Substitutions in a nanobody against a fish PDZ domain-containing protein

The target is a PDZ domain-containing protein from Teleostei: MGTGDYICVTVHGGAPWGFSLREGEGDAYRRLQVYQVEGGGHASLAGICEGDEVVSLNGESCGELSLPKAYALIDASVDCLQLLVKR

The starting nanobody, numbered sequentially along its chain: EVQLVESGGGLVQAGGSLRLSCAASGSISGIRKMGWYRQAPGKQRVVVASIDRDGDTAYSNSVKGRFTISRDNAKNTVYLQMNSLKPEDTAVYYCWLLDSDYNLYWGQGTQVTVSS

Modelled complex:
């Protein structure tokens, strides 16, 4: 039984960031997860992994954030995107 | 519920300058960030600059050192000073606003055309 590690990742280079999000299911409902990571993209190079739970975006907690609102935060990011993830 | 009105676009020669303005009105629950997108013909819309409520700014690499975003603290207005304009800056420029509820709004845009 592993414990999740909290990892702060900064993705540089601007959009396209090279990852997508989805909402979790069941007990993880409303939790945001990295769904796909483009190989060689900005997120992949920064160390974002498929399945990472996104805890915050640019210092904003994602705990009650719907998927469209999470993308609003991402779309408002210019040259870097800071994520706190739980792996 | 939120309206954004851009102004200041136009035709300018390469090397010239323009200043864009954006006024926000309506039922704004609070402003987290404002900024500018641009969309060139046949290309995806991309973020150009942002300014947050603390006054911290960010710029895309393509405009750093040439463009300056600023805001009027007494108004819900942001500006984009565009200097040393290049033909590659030709685009429709959209003002955007991220509110305290994480809703993102943008206006109808203003055309900037830079001739060589």
């Amino acid at each position: 039984m592993g414990t999740g590690d909290y990892i702060c990742v900064t993705v540089h280079g601007g959009a396209p960031w090279g990852f997508s999000l989805r909402e979790g299911e069941g007990d993880a409902y409303r939790r945001l997860q990295v769904y796909q990571v483009e190989g060689g993209g900005h997120a992949s190079l920064a160390g974002i992994c498929e399945g990472d739970e996104v805890v915050s975006l640019n210092g904003e907690s994602c705990g009650e954030l719907s998927l469209p609102k999470a993308y609003a935060l991402i779309d408002a990011s210019v040259d870097c995107l800071q994520l706190l993830v739980k792996r | 519920e939120v309206q954004l009105v851009e102004s200041g676009g136009g035709l300018v020669q390469a090397g010239g300058s323009l200043r864009l303005s954006c006024a926000a009105s309506g039922s704004i629950s609070g402003i987290r960030k404002m900024g500018w997108y641009r969309q060139a013909p046949g290309k995806q819309r991309v973020v150009v600059a942002s300014i947050d409520r603390d006054g911290d700014t960010a710029y895309s690499n393509s405009v750093k050192g040439r463009f300056t975003i600023s805001r009027d603290n007494a108004k819900n207005t942001v500006y984009l000073q565009m200097n040393s304009l290049k033909p590659e800056d030709t685009a429709v420029y959209y003002c955007w606003l991220l509110d305290s509820d994480y809703n993102l709004y943008w206006g109808q845009g203003t055309q900037v055309t830079v001739s060589s």

Nothing here is measured; all structures and outcomes are computed predictions.

Problem. Is predicted binding stronger or weaker with Tyr102→Asp in the nanobody's CDR3?

Solution. Much weaker, so the starting sequence remains the working design. Tyr102 hydrogen-bonds to target Glu60 and packs against Glu60, Leu65, Lys69 and Leu73. With aspartate, the nanobody has no reliable placement. A short, charged side chain probably covers the leucines poorly and repels Glu60.

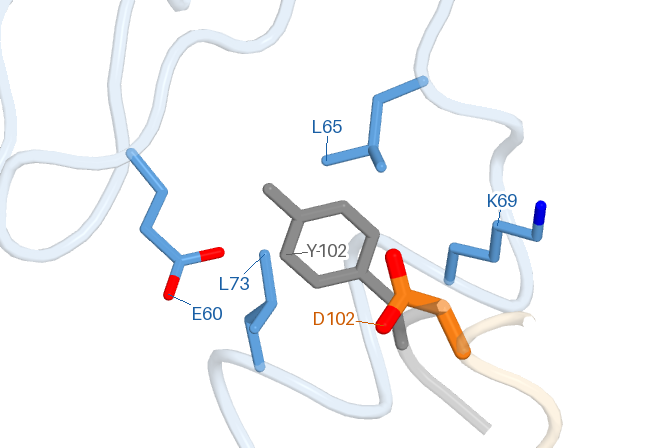
Tyr102→Asp near Glu60, Leu65, Lys69 and Leu73, with the old side chain gray, the new one orange and target residues blue. The close-ups each come from a single predicted structure, whose polar contacts are dashed; some don't hold up in repeat predictions, and the text doesn't count them.

Problem. What is the likely effect of Asp101→Gln/Tyr102→Lys in CDR3?

Solution. Likely a large loss in binding, and the pair is dropped. In the working design, Asp101 makes a backbone hydrogen bond to target Lys69, beside the Tyr102 contacts. Lysine could in principle pair with target Glu60, but this variant finds no dependable pose. The two substitutions' effects cannot be separated.

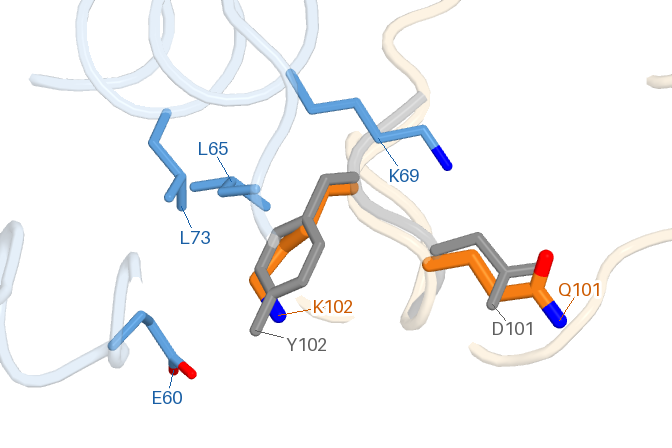
Asp101→Gln/Tyr102→Lys overlaid on the earlier pose, with target Glu60, Leu65, Lys69 and Leu73.

Problem. Does Tyr102→Trp/Leu104→Val in CDR3 bring stronger predicted binding than the working design's?

Solution. No, it weakens sharply, and neither substitution is kept. Leu104 rests against Ala72 on a target helix, and the variant's placement is uncertain. Tryptophan may be too bulky for the tyrosine's site, or valine too short to reach Ala72.

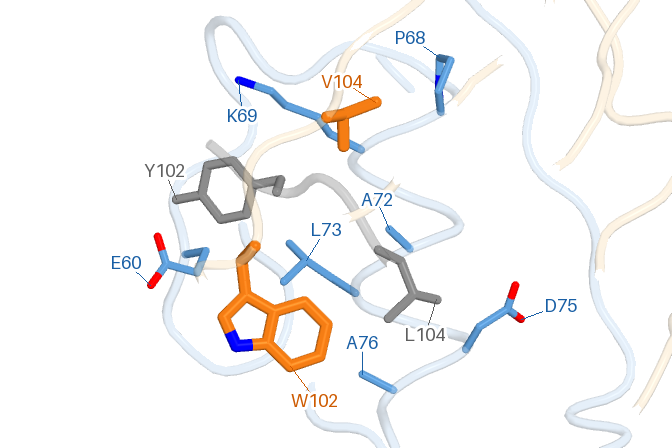
Tyr102→Trp/Leu104→Val near target Glu60, Lys69, Ala72 and Leu73.

Problem. What is Arg53→Ser/Asp54→Asn/Asp56→Lys/Tyr102→Gly likely to do to binding?

Solution. Likely diminish it greatly, so the set is discarded. The first three residues, in CDR2, have no lasting target contact, whereas glycine at 102 removes a whole packing ring. That is the likeliest reason no convincing complex forms, though it is not isolated here.

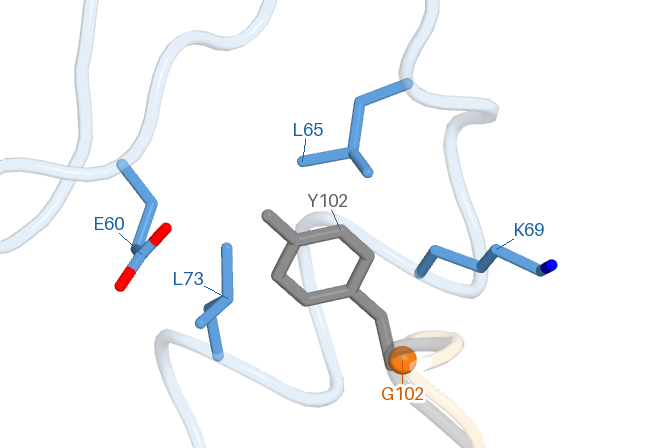
Tyr102→Gly overlaid on the earlier pose, with target Glu60, Leu65, Lys69 and Leu73.

Problem. After Arg53→Ser/Leu104→Arg, does predicted binding go down?

Solution. Yes, it goes down, and the working design stands. Position 53 makes no consistent contact before or after. Arg104 keeps the packing on target Ala72 and adds a salt bridge to Asp75, so the contacts alone do not explain the loss. An added ion pair need not pay off, since both charges must shed water.

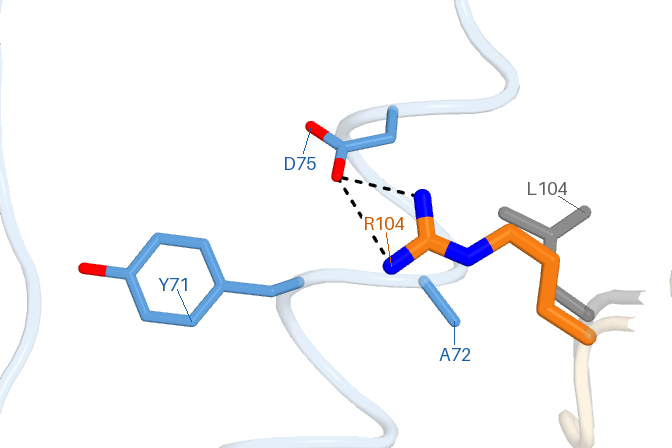
Leu104→Arg near target Tyr71, Ala72 and Asp75.

Problem. Is Ser100→Gly in CDR3 a predicted gain or loss for binding?

Solution. Seemingly neither, and serine stays. Neither residue holds a contact with the target, so the side chain here appears to matter little.

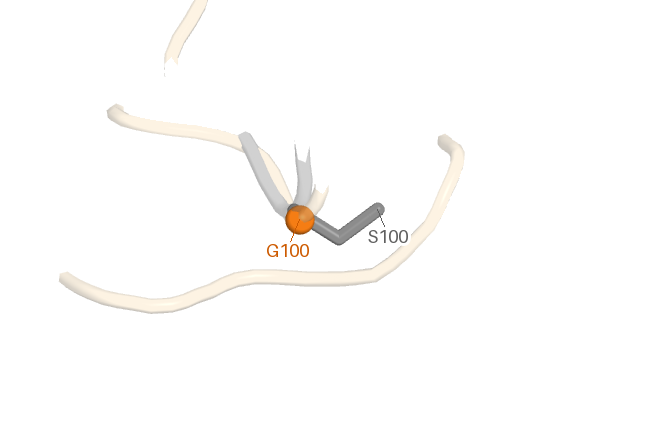
Ser100→Gly, with no target residue near enough to draw.

Problem. Is predicted binding stronger or weaker with Arg32→Asn/Leu98→Val?

Solution. Far weaker, and the pair is rejected. Arg32 in CDR1 forms a salt bridge with target Glu60, and Leu98 in CDR3 lies against Ala72. Asparagine has no charge and valine has less reach; either could explain why the variant cannot be placed with confidence.

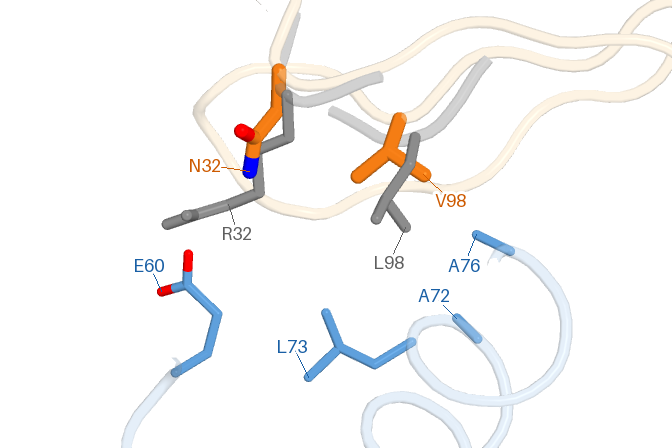
Arg32→Asn/Leu98→Val overlaid on the earlier pose, with target Glu60, Ala72, Leu73 and Ala76.

Problem. What is the likely effect of Trp96→Arg/Leu98→Ser/Tyr102→Ile/Leu104→Arg in CDR3?

Solution. Likely a severe loss in binding, with nothing carried forward. Trp96 covers target Ala76, while Leu98 and Leu104 cover Ala72. All three become polar or charged, which probably suits these nonpolar helix residues badly, and no trustworthy pose emerges. Isoleucine at 102 cannot be judged separately.

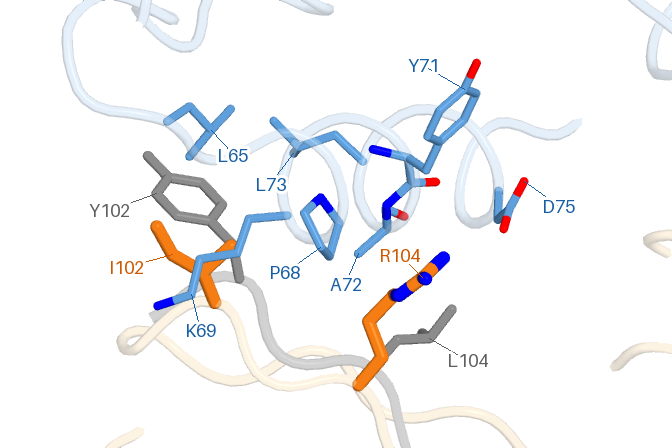
Tyr102→Ile/Leu104→Arg overlaid on the earlier pose, with target Leu65, Lys69, Ala72, Leu73 and Asp75.

Problem. Does Tyr102→Phe bring stronger predicted binding than the working design's?

Solution. Yes, and this variant becomes the working design. Phenylalanine gives up the hydrogen bond to target Glu60 but still packs against Glu60, Leu65, Lys69 and Leu73. The hydroxyl is therefore dispensable, and nonpolar packing seems to be what this site rewards.

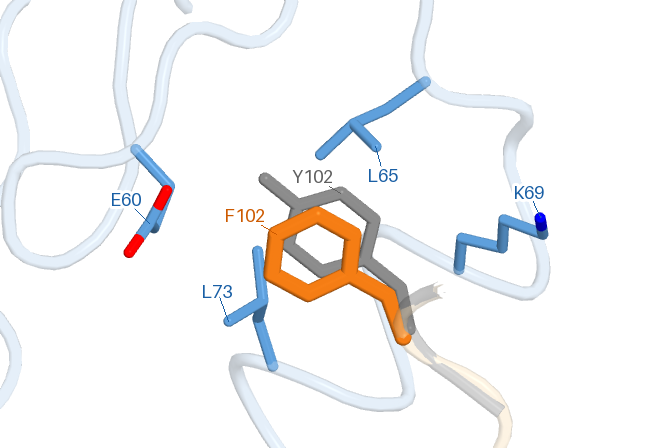
Tyr102→Phe near target Glu60, Leu65, Lys69 and Leu73.

Problem. What is Arg32→Tyr/Tyr59→Phe/Asp101→Pro/Leu104→Tyr likely to do to binding?

Solution. Likely diminish it sharply, so the working design is unchanged. Tyr59 in CDR2 only grazes target Val78 and Asp79, making the others stronger suspects for the unresolved pose. Tyrosine at 32 cannot form the salt bridge to target Glu60, proline may distort the backbone that bonds to Lys69, and a ring at 104 may crowd Ala72.

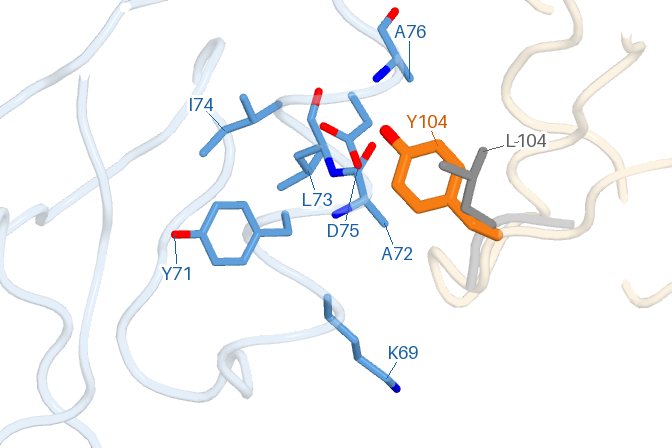
Leu104→Tyr overlaid on the earlier pose, with target Tyr71, Ala72, Asp75 and their neighbors.

Problem. After Tyr59→Asn/Phe102→Lys, does predicted binding go down?

Solution. Yes, a long way, and both are dropped. Position 59 still just brushes target Val78 and Asp79. Lys102 touches the same residues as phenylalanine and adds a salt bridge to target Glu60, but the nanobody shifts position. Placing a charge against the target's leucines may cost more than the bridge returns, although Asn59 could contribute.

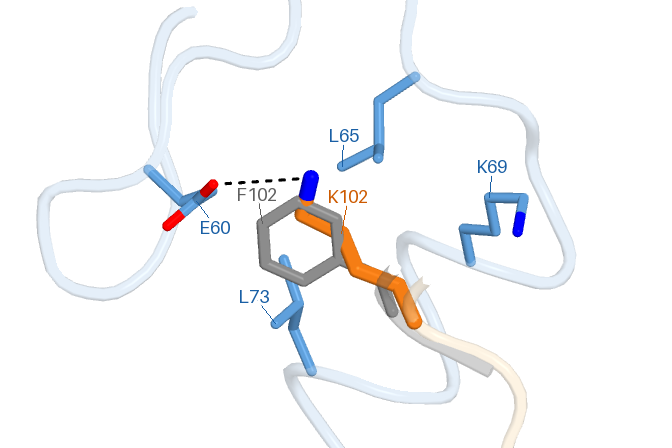
Phe102→Lys near target Glu60, Leu65, Lys69 and Leu73.

Problem. Is Phe102→Leu a predicted gain or loss for binding?

Solution. Seemingly a wash, and phenylalanine is retained. Leucine loses contact with target Glu60 and Leu65 but keeps Lys69 and Leu73. This suggests that nonpolar contact with those two helix residues matters most, and that a ring is optional.

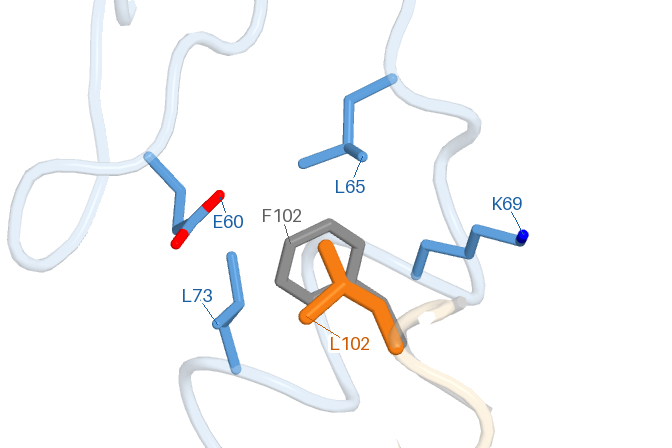
Phe102→Leu near target Glu60, Leu65, Lys69 and Leu73.

Problem. Is predicted binding stronger or weaker with Lys33→Met/Ala58→Ile/Asp101→Glu/Phe102→Met?

Solution. Much weaker, and the set is abandoned. Lys33 in CDR1 lightly touches target Ala76, and Ala58 in CDR2 sits against Val78, where isoleucine may not fit. The substitutions at 101 and 102 also alter the stretch that meets target Lys69. With no credible pose to inspect, the cause remains open.

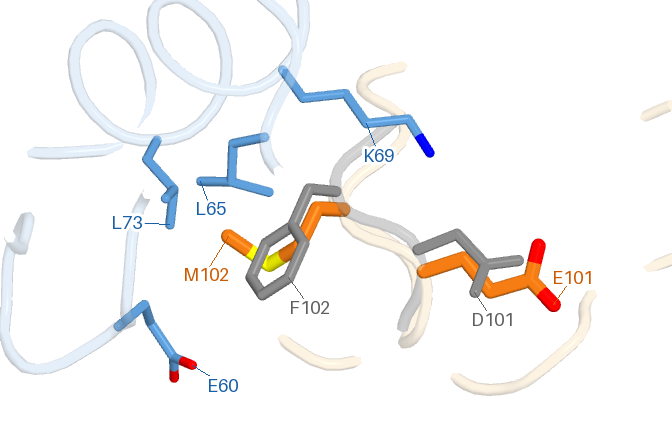
Asp101→Glu/Phe102→Met overlaid on the earlier pose, with target Glu60, Leu65, Lys69 and Leu73.

Problem. What is the likely effect of Leu98→Gly in CDR3?

Solution. Likely a large loss in binding, so leucine stays. This substitution alone leaves the nanobody without a settled placement. Glycine removes the side chain that meets target Ala72 and may also loosen the loop. That fits the earlier losses in variants carrying valine or serine here.

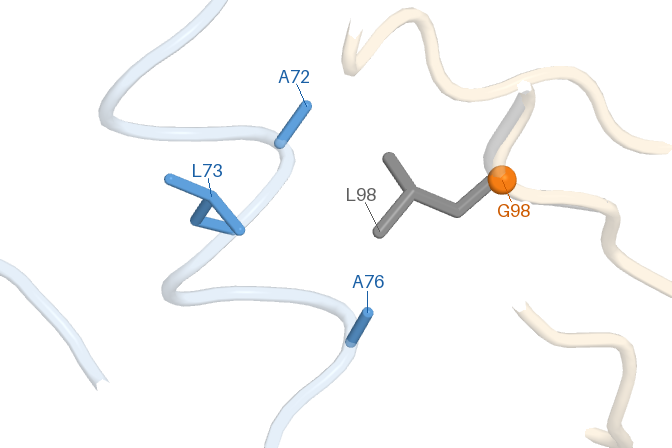
Leu98→Gly overlaid on the earlier pose, with target Ala72, Leu73 and Ala76.

Problem. Does Tyr59→Gln/Trp96→Phe bring stronger predicted binding than the working design's?

Solution. Yes, and both enter the working design. Gln59 remains at the fringe of target Val78 and Asp79, and Phe96 keeps the packing on Ala76. New contacts appear in the framework: Gln44 meets target Pro16, and Val47 meets Ala76 and Ser77. The smaller ring may let the nanobody sit closer, but neither substitution is tested alone.

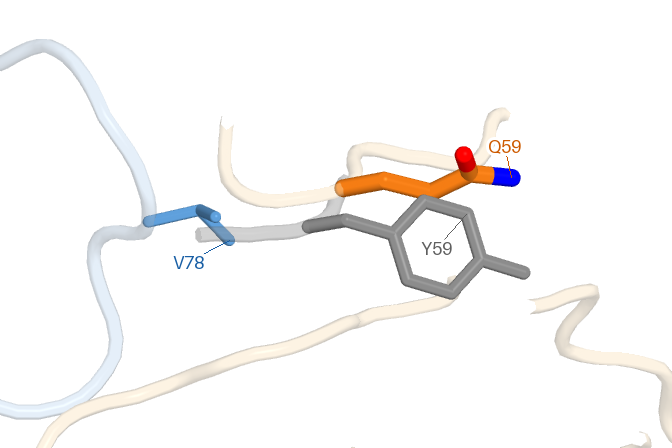
Tyr59→Gln near target Val78.

Problem. What is Phe96→Leu/Asp101→Asn/Phe102→Ile/Leu104→Glu in CDR3 likely to do to binding?

Solution. Likely diminish it heavily, and none is adopted. All four positions contact the target's helix, from Lys69 to Ala76, and the variant has no well-defined pose. Glutamate at 104 is one suspect, since it brings a negative charge next to target Ala72 and near Asp75. Reshaped packing at 96 and 102 may also contribute.

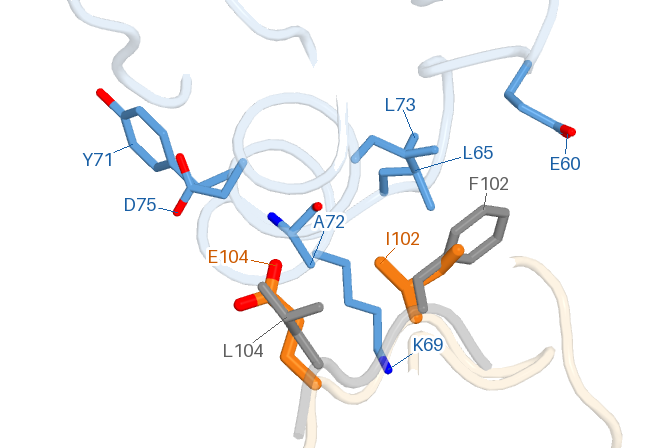
Phe102→Ile/Leu104→Glu overlaid on the earlier pose, with target Leu65, Lys69, Ala72, Leu73 and Asp75.

Problem. After Ile31→Ala/Arg32→Lys/Met34→Val/Ser50→Ala, does predicted binding go down?

Solution. No, it goes up, and all four join the working design. In CDR1, Lys32 preserves the salt bridge to target Glu60 and now packs against it too, while positions 31 and 34 still make no stable contact. Position 50 in CDR2 continues to skim target Val78, and framework Val46 gains a contact with Ala15. Lysine's fit or subtle loop reshaping could be responsible; the credit cannot be divided.

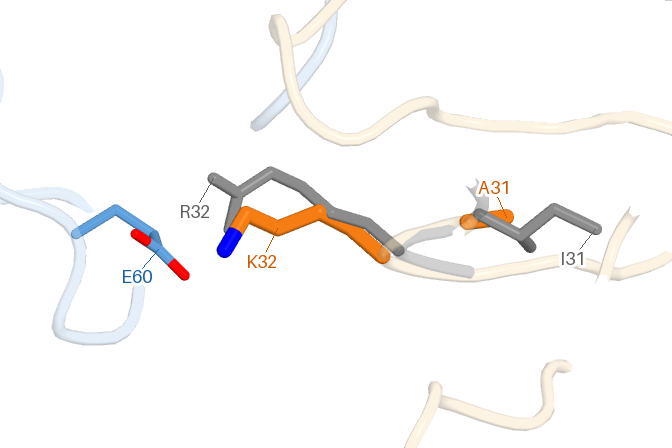
Ile31→Ala/Arg32→Lys near target Glu60.

The best design overall carries Ile31→Ala/Arg32→Lys/Met34→Val/Ser50→Ala/Tyr59→Gln/Trp96→Phe/Tyr102→Phe. Its interface is modelled with confidence, and its predicted binding is far stronger than the starting nanobody's.

Its sequence is: EVQLVESGGGLVQAGGSLRLSCAASGSISGAKKVGWYRQAPGKQRVVVAAIDRDGDTAQSNSVKGRFTISRDNAKNTVYLQMNSLKPEDTAVYYCFLLDSDFNLYWGQGTQVTVSS

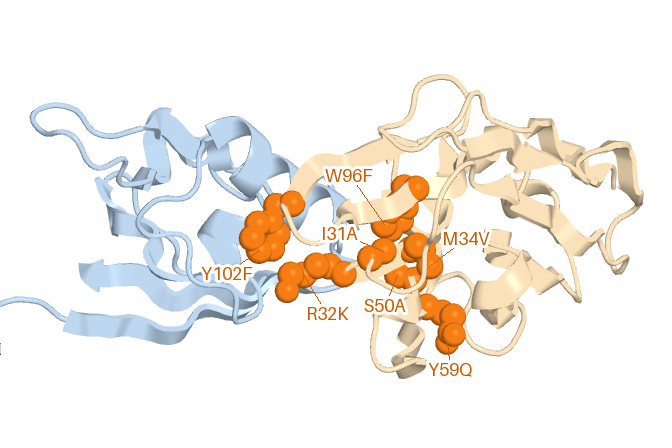
The final complex, with the target pale blue, the nanobody pale orange and side chains that differ from the start as orange spheres.

Against this target, the predictions favor nonpolar CDR3 side chains along the helix: phenylalanine or leucine at 102 against target Lys69 and Leu73, leucines at 98 and 104 against Ala72, and phenylalanine at 96 against Ala76. They also favor a positive side chain at 32 paired with target Glu60, and keeping Asp101 with its backbone hydrogen bond to Lys69. The evidence is most direct at 98 and 102, which are changed singly.

The rest of the modelled interface is worth preserving, though little tested. Nanobody Lys33 and Tyr37 hydrogen-bond to the backbone of target Ala76 and Asp75, respectively, and nanobody Asn61 bonds to target Asp79. Nanobody Val47 and Ala58 pack on target Val78, while Gln44 and Val46 reach the target loop at Pro16 and Ala15.

The predictions disfavor stripping the side chain from 98 or putting aspartate at 102. Variants that remove the charge at 32, or put charges at 96, 102 or 104, also fare poorly, even when a new salt bridge forms.